Shaping a helical minibinder against an HPr family phosphocarrier protein

The starting design was a 66-residue minibinder that laid two helices against a largely helical face of its target, an HPr family phosphocarrier protein from Planctomycetota. Nothing was assayed; all structures and effects on binding were predicted by a model.

Target sequence: MSGMGIHRAVATVRNLRGLHMRPLGLIAKKALSFSCDIHVVRGVNRVDAKSLFDLLTLGAEAGVQLSVEASGTDADGAVLQLVALIESDFEALESPVRAV

Starting sequence: NPSSSSSKKEELRKRIKRLEKITEEAEKDIEEAKREGSDDAEELLEEYERAFKQLEEELKRAQKQA

The predicted pose of the binder on its target:
Amino acid sequence: MSGMGIHRAVATVRNLRGLHMRPLGLIAKKALSFSCDIHVVRGVNRVDAKSLFDLLTLGAEAGVQLSVEASGTDADGAVLQLVALIESDFEALESPVRAV
Amino acid sequence: NPSSSSSKKEELRKRIKRLEKITEEAEKDIEEAKREGSDDAEELLEEYERAFKQLEEELKRAQKQA
């Protein structure tokens, strides 16, 4: 029964520029789509995944390992989707540059 | 065994340096978003500005304690 516990998984930052404002904005927006409580942990620092300001204070550079923790009804899906997003290549996900 | 006052000053200085770096990088990210002008960048820009203001306030608070 997964509904009573904290769901937790580790993500490694793969984006070469790290998790700067734009990646973290996308992560916070995704986190807000879930009703559960979601936190991101780096070492001793545990922050609210739904707050862009909180996420920024982590200073997560390329290669950093983060733990995603969620509790609540949709926690399983939240952890899976946020780990996938954190590990993505945000350079490829950014809006295409209109060179014209 | 360092005094707690001395240790707090050192941790505060480290926090100020981290906040300064994060704030500078955030300012550059906002400038990039404004230049890009894409629908996605515009959608997120309001949240970026809000977070940047919070970073500035936190930096000022930390500097005031130093």

On the binder's first helix, I22 rested against target L56 and T57, while A26, D29 and I30 gathered around target M21. On the second, Y48, A51, Q54, L55 and E58 together covered target M21, R22, L52, F53 and L56. Salt bridges linked the binder to target R17, R22, K29 and E61. Each round mutated the template, meaning the best design so far.

In round 1, S5N, D40E and A66L together were expected to improve binding, and the variant became the template. Binder positions 5 and 66 made no steady contact before or after. E40, one methylene longer than the aspartate it replaced, took over the salt bridge to target R22 from binder E36. That reach may explain the gain, although no mutation was tried alone.

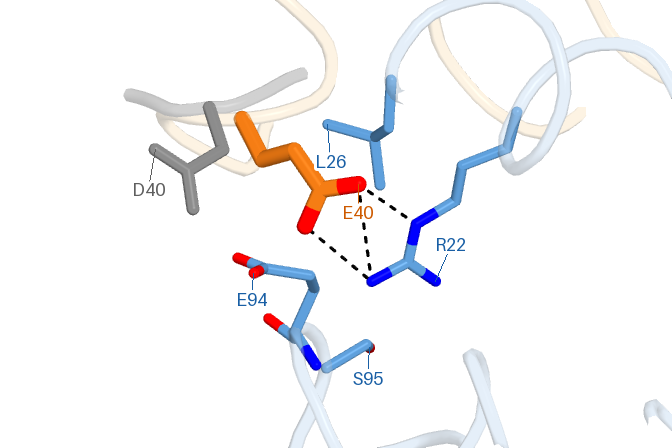
D40E near target R22 and L26, with the old side chain in gray, the new one in orange and target residues in blue. Only one of the repeated predictions is pictured each time, with dashes for its possible hydrogen bonds; only those that persist from model to model count as bonds in the text.

When L55M was introduced in round 2, predicted binding declined, and the template was kept. Methionine lay against target F53 and L56 just as leucine had, so the contacts did not explain the loss. Its flexible, unbranched chain may have fitted less snugly.

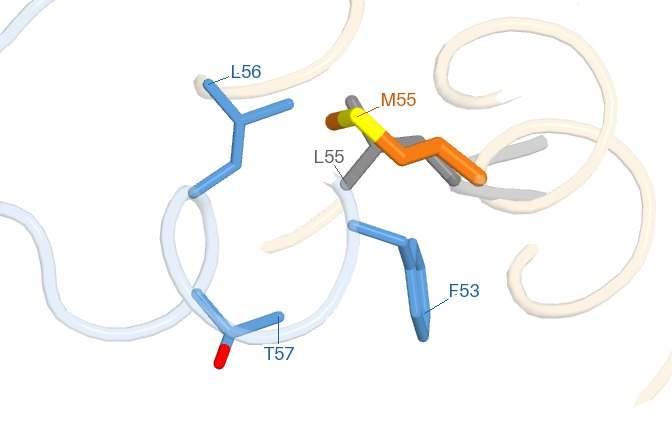
L55M beside target F53, L56 and T57.

The binder with R18E, in round 3, was predicted to bind about as avidly as the template, which stayed in place. Arginine had hydrogen-bonded to the backbone of target L58 but also sat near the positive target R42. Glutamate made no steady contact, so losing a bond and relieving a repulsion may have cancelled out.

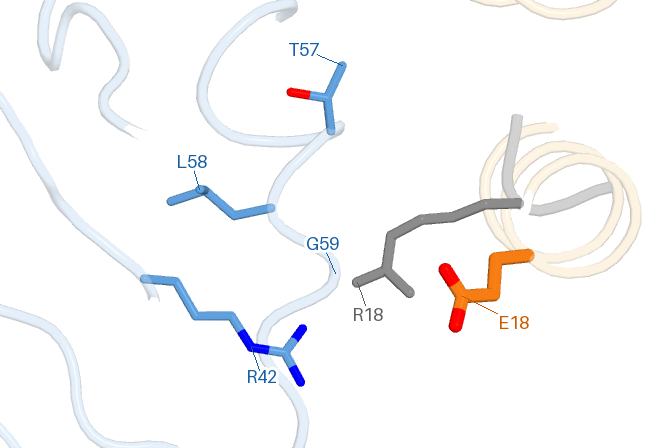
R18E near target R42, T57, L58 and G59.

In round 4, A51G was expected to weaken binding greatly and was discarded. Alanine had nestled against target L52 and F53, whereas glycine only grazed F53. The salt bridge to target R22 also reverted from binder E40 to E36. Removing the methyl group probably left a gap, and glycine tends to destabilize helices.

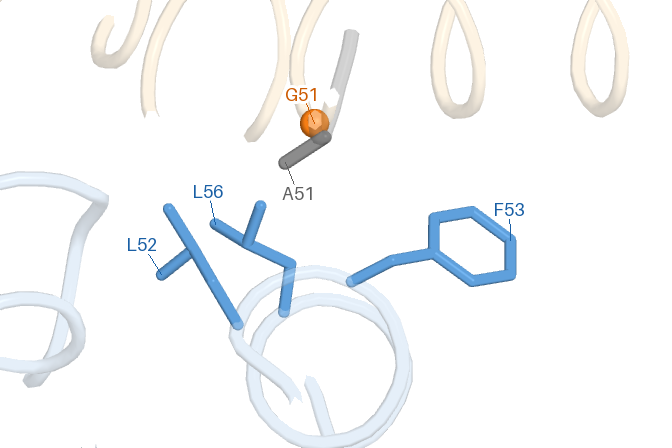
A51G beside target L52, F53 and L56.

When I22M entered the template in round 5, predicted binding declined, so isoleucine stayed. Methionine kept the contact with target L56 but lost T57, and binder E40 released target R22. New contacts elsewhere, including a salt bridge from binder E25 to target R17, evidently did not compensate. With so much shifting, no single cause stood out.

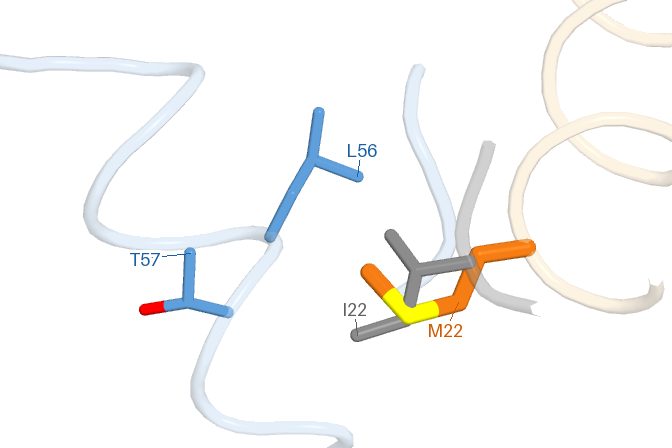
I22M beside target L56 and T57.

The binder with E32K, in round 6, was predicted to bind more avidly and became the template. Glutamate had paired with target R17, whereas lysine paired with target E94. The new bridge apparently outweighed both the lysine's proximity to the like-charged R17 and the loss of binder D29's bridge to that arginine.

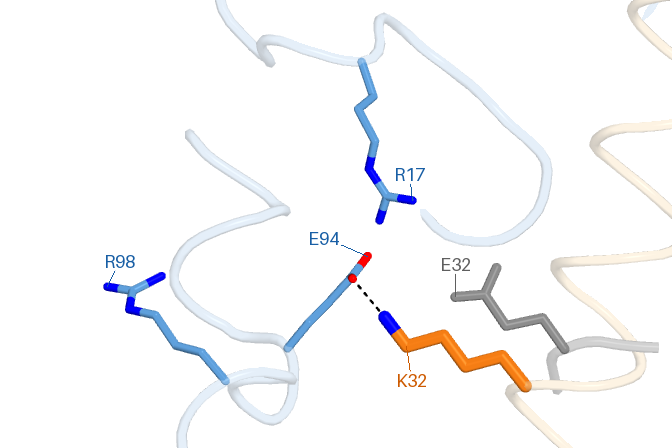
E32K among target R17, E94 and R98.

In round 7, A26G, E36R and E40D together were expected to weaken binding greatly and were set aside. The model could no longer place the binder reliably. Binder A26 had brushed target M21, E36 had lacked a steady partner, and E40 had bridged to target R22. A loosened helix, an added positive charge or a shorter acid could each have contributed.

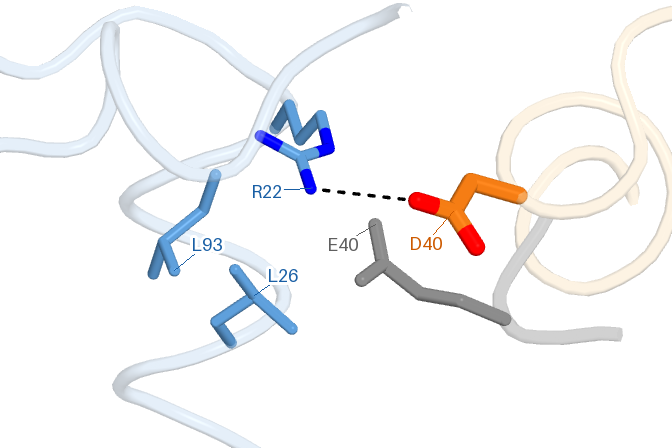
E40D near target R22, L26 and L93.

When L55R was introduced in round 8, predicted binding fell steeply, and the template was retained. Leucine had covered target F53 and L56, but with arginine no dependable binding mode emerged. A charged group is costly to bury against hydrophobic side chains, which probably accounted for the loss.

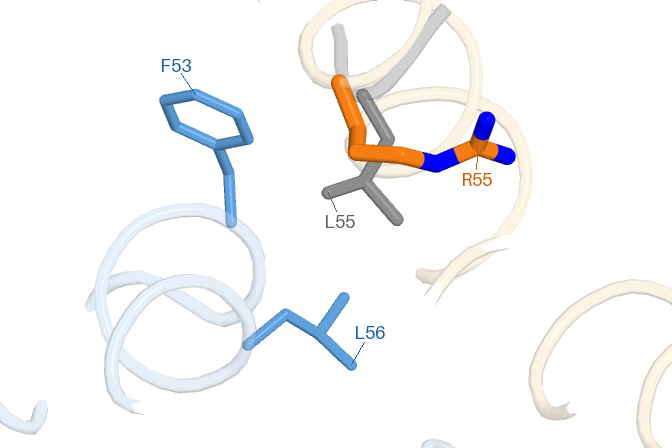
L55R beside target F53 and L56, with the variant laid onto the template's pose.

The binder with D29Q, Q54W and L55V, in round 9, was predicted to bind far less avidly and was dropped. Its placement was uncertain. Binder D29 had touched target M21 and hydrogen-bonded to its backbone, while Q54 and L55 had both lain against target F53. Bulky tryptophan beside a shorter valine may have spoiled that fit, but the three effects could not be separated.

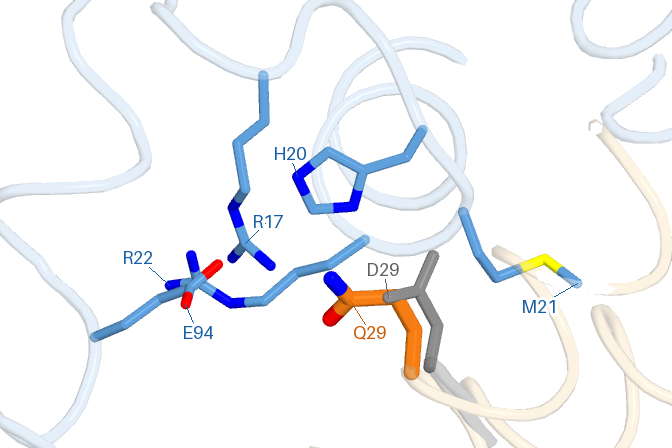
D29Q near target R17, H20, M21 and R22, with the variant laid onto the template's pose.

In round 10, E40R, E43K and A51L were expected to weaken binding greatly and were not kept. No reliable complex was found. The two charge reversals put positive side chains where glutamates had paired with target R22 and K29, and leucine added bulk where alanine had met target L52 and F53. Repulsion and crowding were both plausible.

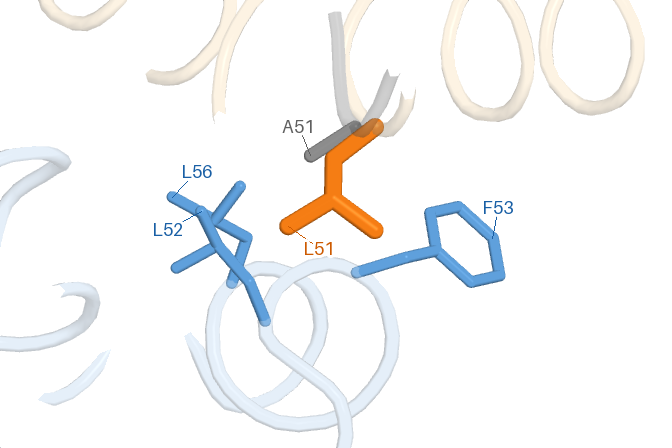
A51L beside target L52, F53 and L56, with the variant laid onto the template's pose.

When Y48I was introduced in round 11, predicted binding declined sharply, so tyrosine stayed. Its broad ring had spanned target M21, R22 and L52, and without it the model found no convincing pose. The shorter, branched isoleucine probably could not cover that surface, suggesting that hydrophobicity alone was insufficient.

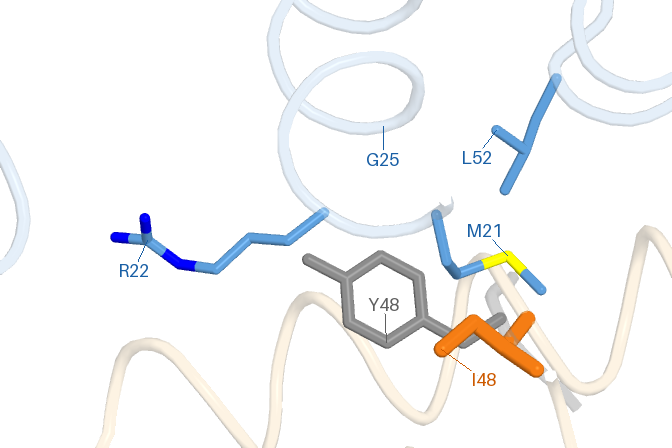
Y48I among target M21, R22, G25 and L52.

The binder with I30L, E36I and E40I, in round 12, was predicted to bind far less avidly and was rejected. None of the new side chains held a steady contact, so position 30 lost target M21 and position 40 lost its bridge to target R22. Removing both acids that had at some point paired with that arginine may have been costly, though neither change was isolated.

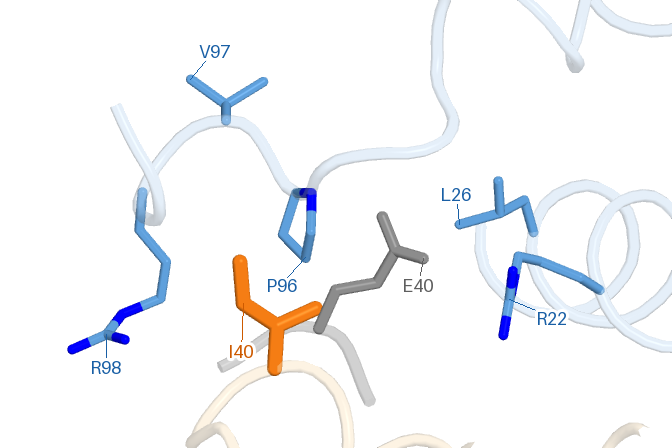
E40I near target R22, L26, P96, V97 and R98.

In round 13, E47K was expected to weaken binding and was not adopted. Glutamate and lysine both only skimmed target L52, so direct contacts offered no explanation. A positive charge may have been unwelcome so near target K29.

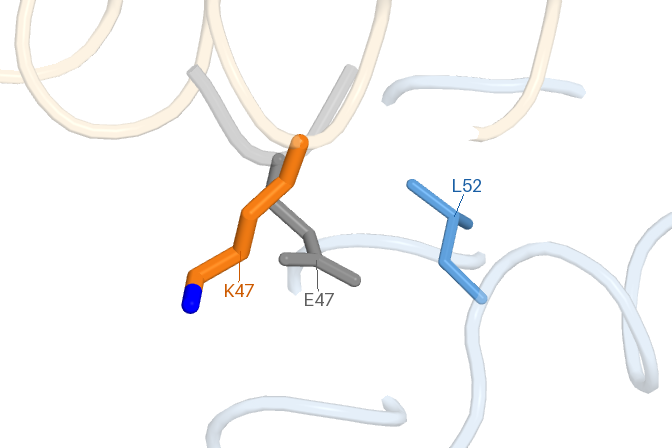
E47K beside target L52.

When D29H, E36V and E40F were introduced in round 14, predicted binding fell steeply, and the template stood. The variant had no trustworthy pose. It gave up the aspartate that had hydrogen-bonded to the backbone of target M21, along with both acids available to target R22. This again suggested that the arginine needed a partner, without proving it.

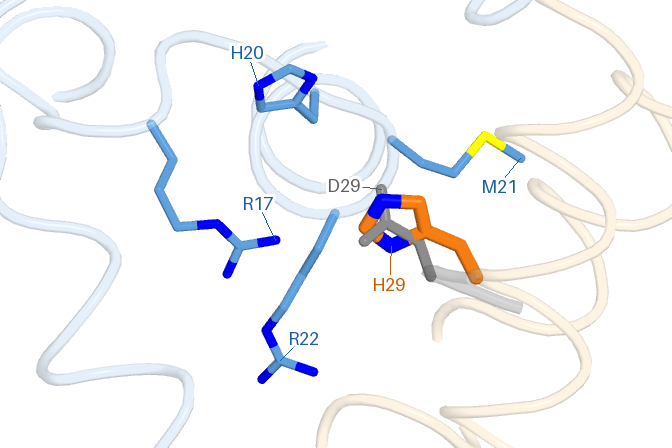
D29H near target R17, H20, M21 and R22.

The binder with A51T, in round 15, was predicted to bind less avidly, and alanine was retained. Threonine kept the contacts with target L52 and F53 and added one with target M21. Its hydroxyl and beta branch may nevertheless have suited this snug, nonpolar helical position poorly.

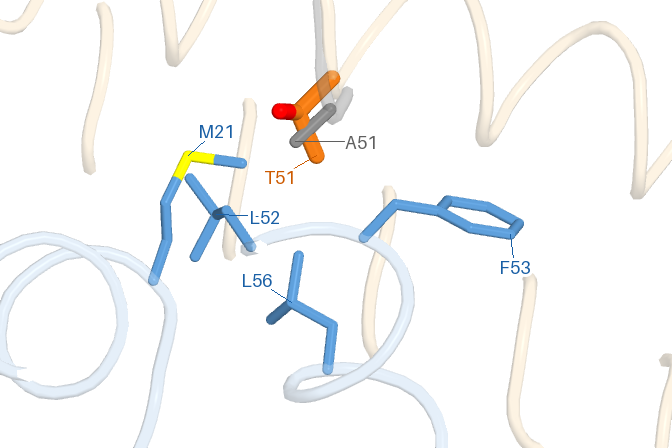
A51T among target M21, L52, F53 and L56.

In round 16, E47L was expected to improve binding, and the variant became the template. Where glutamate had skimmed target L52, leucine settled against target K29, probably using the lysine's hydrocarbon stem as a hydrophobic surface. Binder R18, A26 and E43 gained packing against target T57, M21 and K29, respectively. Meanwhile, binder I30 lost its contact with target M21, and binder D29 its hydrogen bond there.

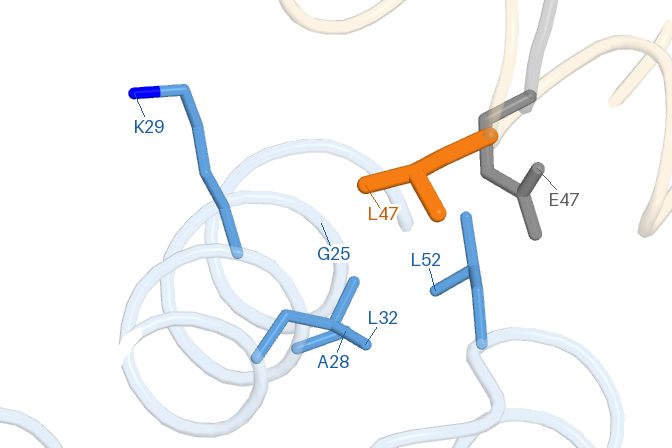
E47L near target G25, A28, K29, L32 and L52.

When I22N, D29Y and E43D were introduced in round 17, predicted binding held about steady, and the template was kept. Binder N22 still touched target L56, D43 preserved the bridge to target K29, and Y29 extended from target M21 to R22. Binder R18 lost target T57, and A51 lost target F53. The gains and losses may have balanced.

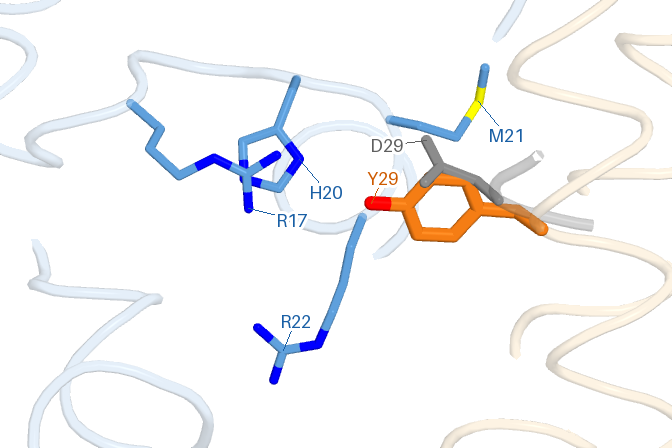
D29Y near target R17, H20, M21 and R22.

The best design overall came from round 16 and carried S5N, E32K, D40E, E47L and A66L. It had a confidently modelled interface and was predicted to bind far better than the starting design.

Final sequence: NPSSNSSKKEELRKRIKRLEKITEEAEKDIEKAKREGSDEAEELLELYERAFKQLEEELKRAQKQL

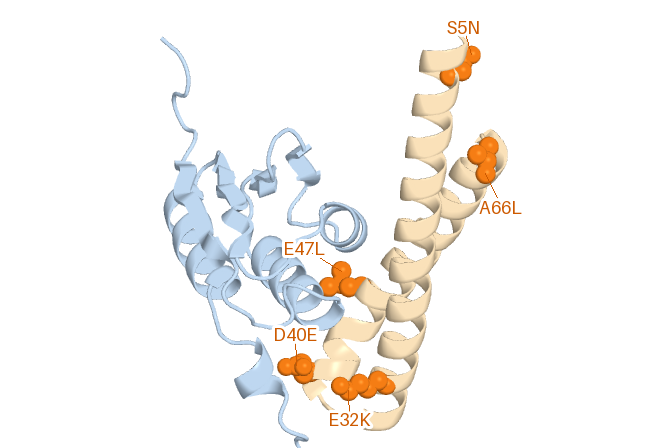
The final complex, with the target in pale blue, the binder in pale orange and side chains that differ from the start as orange spheres.

The predictions favored close coverage of the target's hydrophobic patch at M21, L52, F53 and L56. On the binder, this meant a broad aromatic ring at 48, a small alanine at 51 and leucine at 55, with Q54 and E58 also lying against target F53. Binder L44 and L47 extended the nonpolar packing to target K29, while A26 and D29 met target M21 and I22 met target L56.

Around that core, the predictions favored acids at binder positions 40 and 43, facing target R22 and K29. Lysine was preferred to glutamate at binder position 32, although its bridge to target E94 was not among the final contacts. Binder position 18 tolerated a charge reversal, and positions 22 and 29 accepted asparagine and tyrosine in one combination. The changes to avoid, by these predictions, were glycine or threonine at 51, arginine or methionine at 55, isoleucine at 48, methionine at 22, lysine at 47, and combinations that left target R22 without an acidic partner.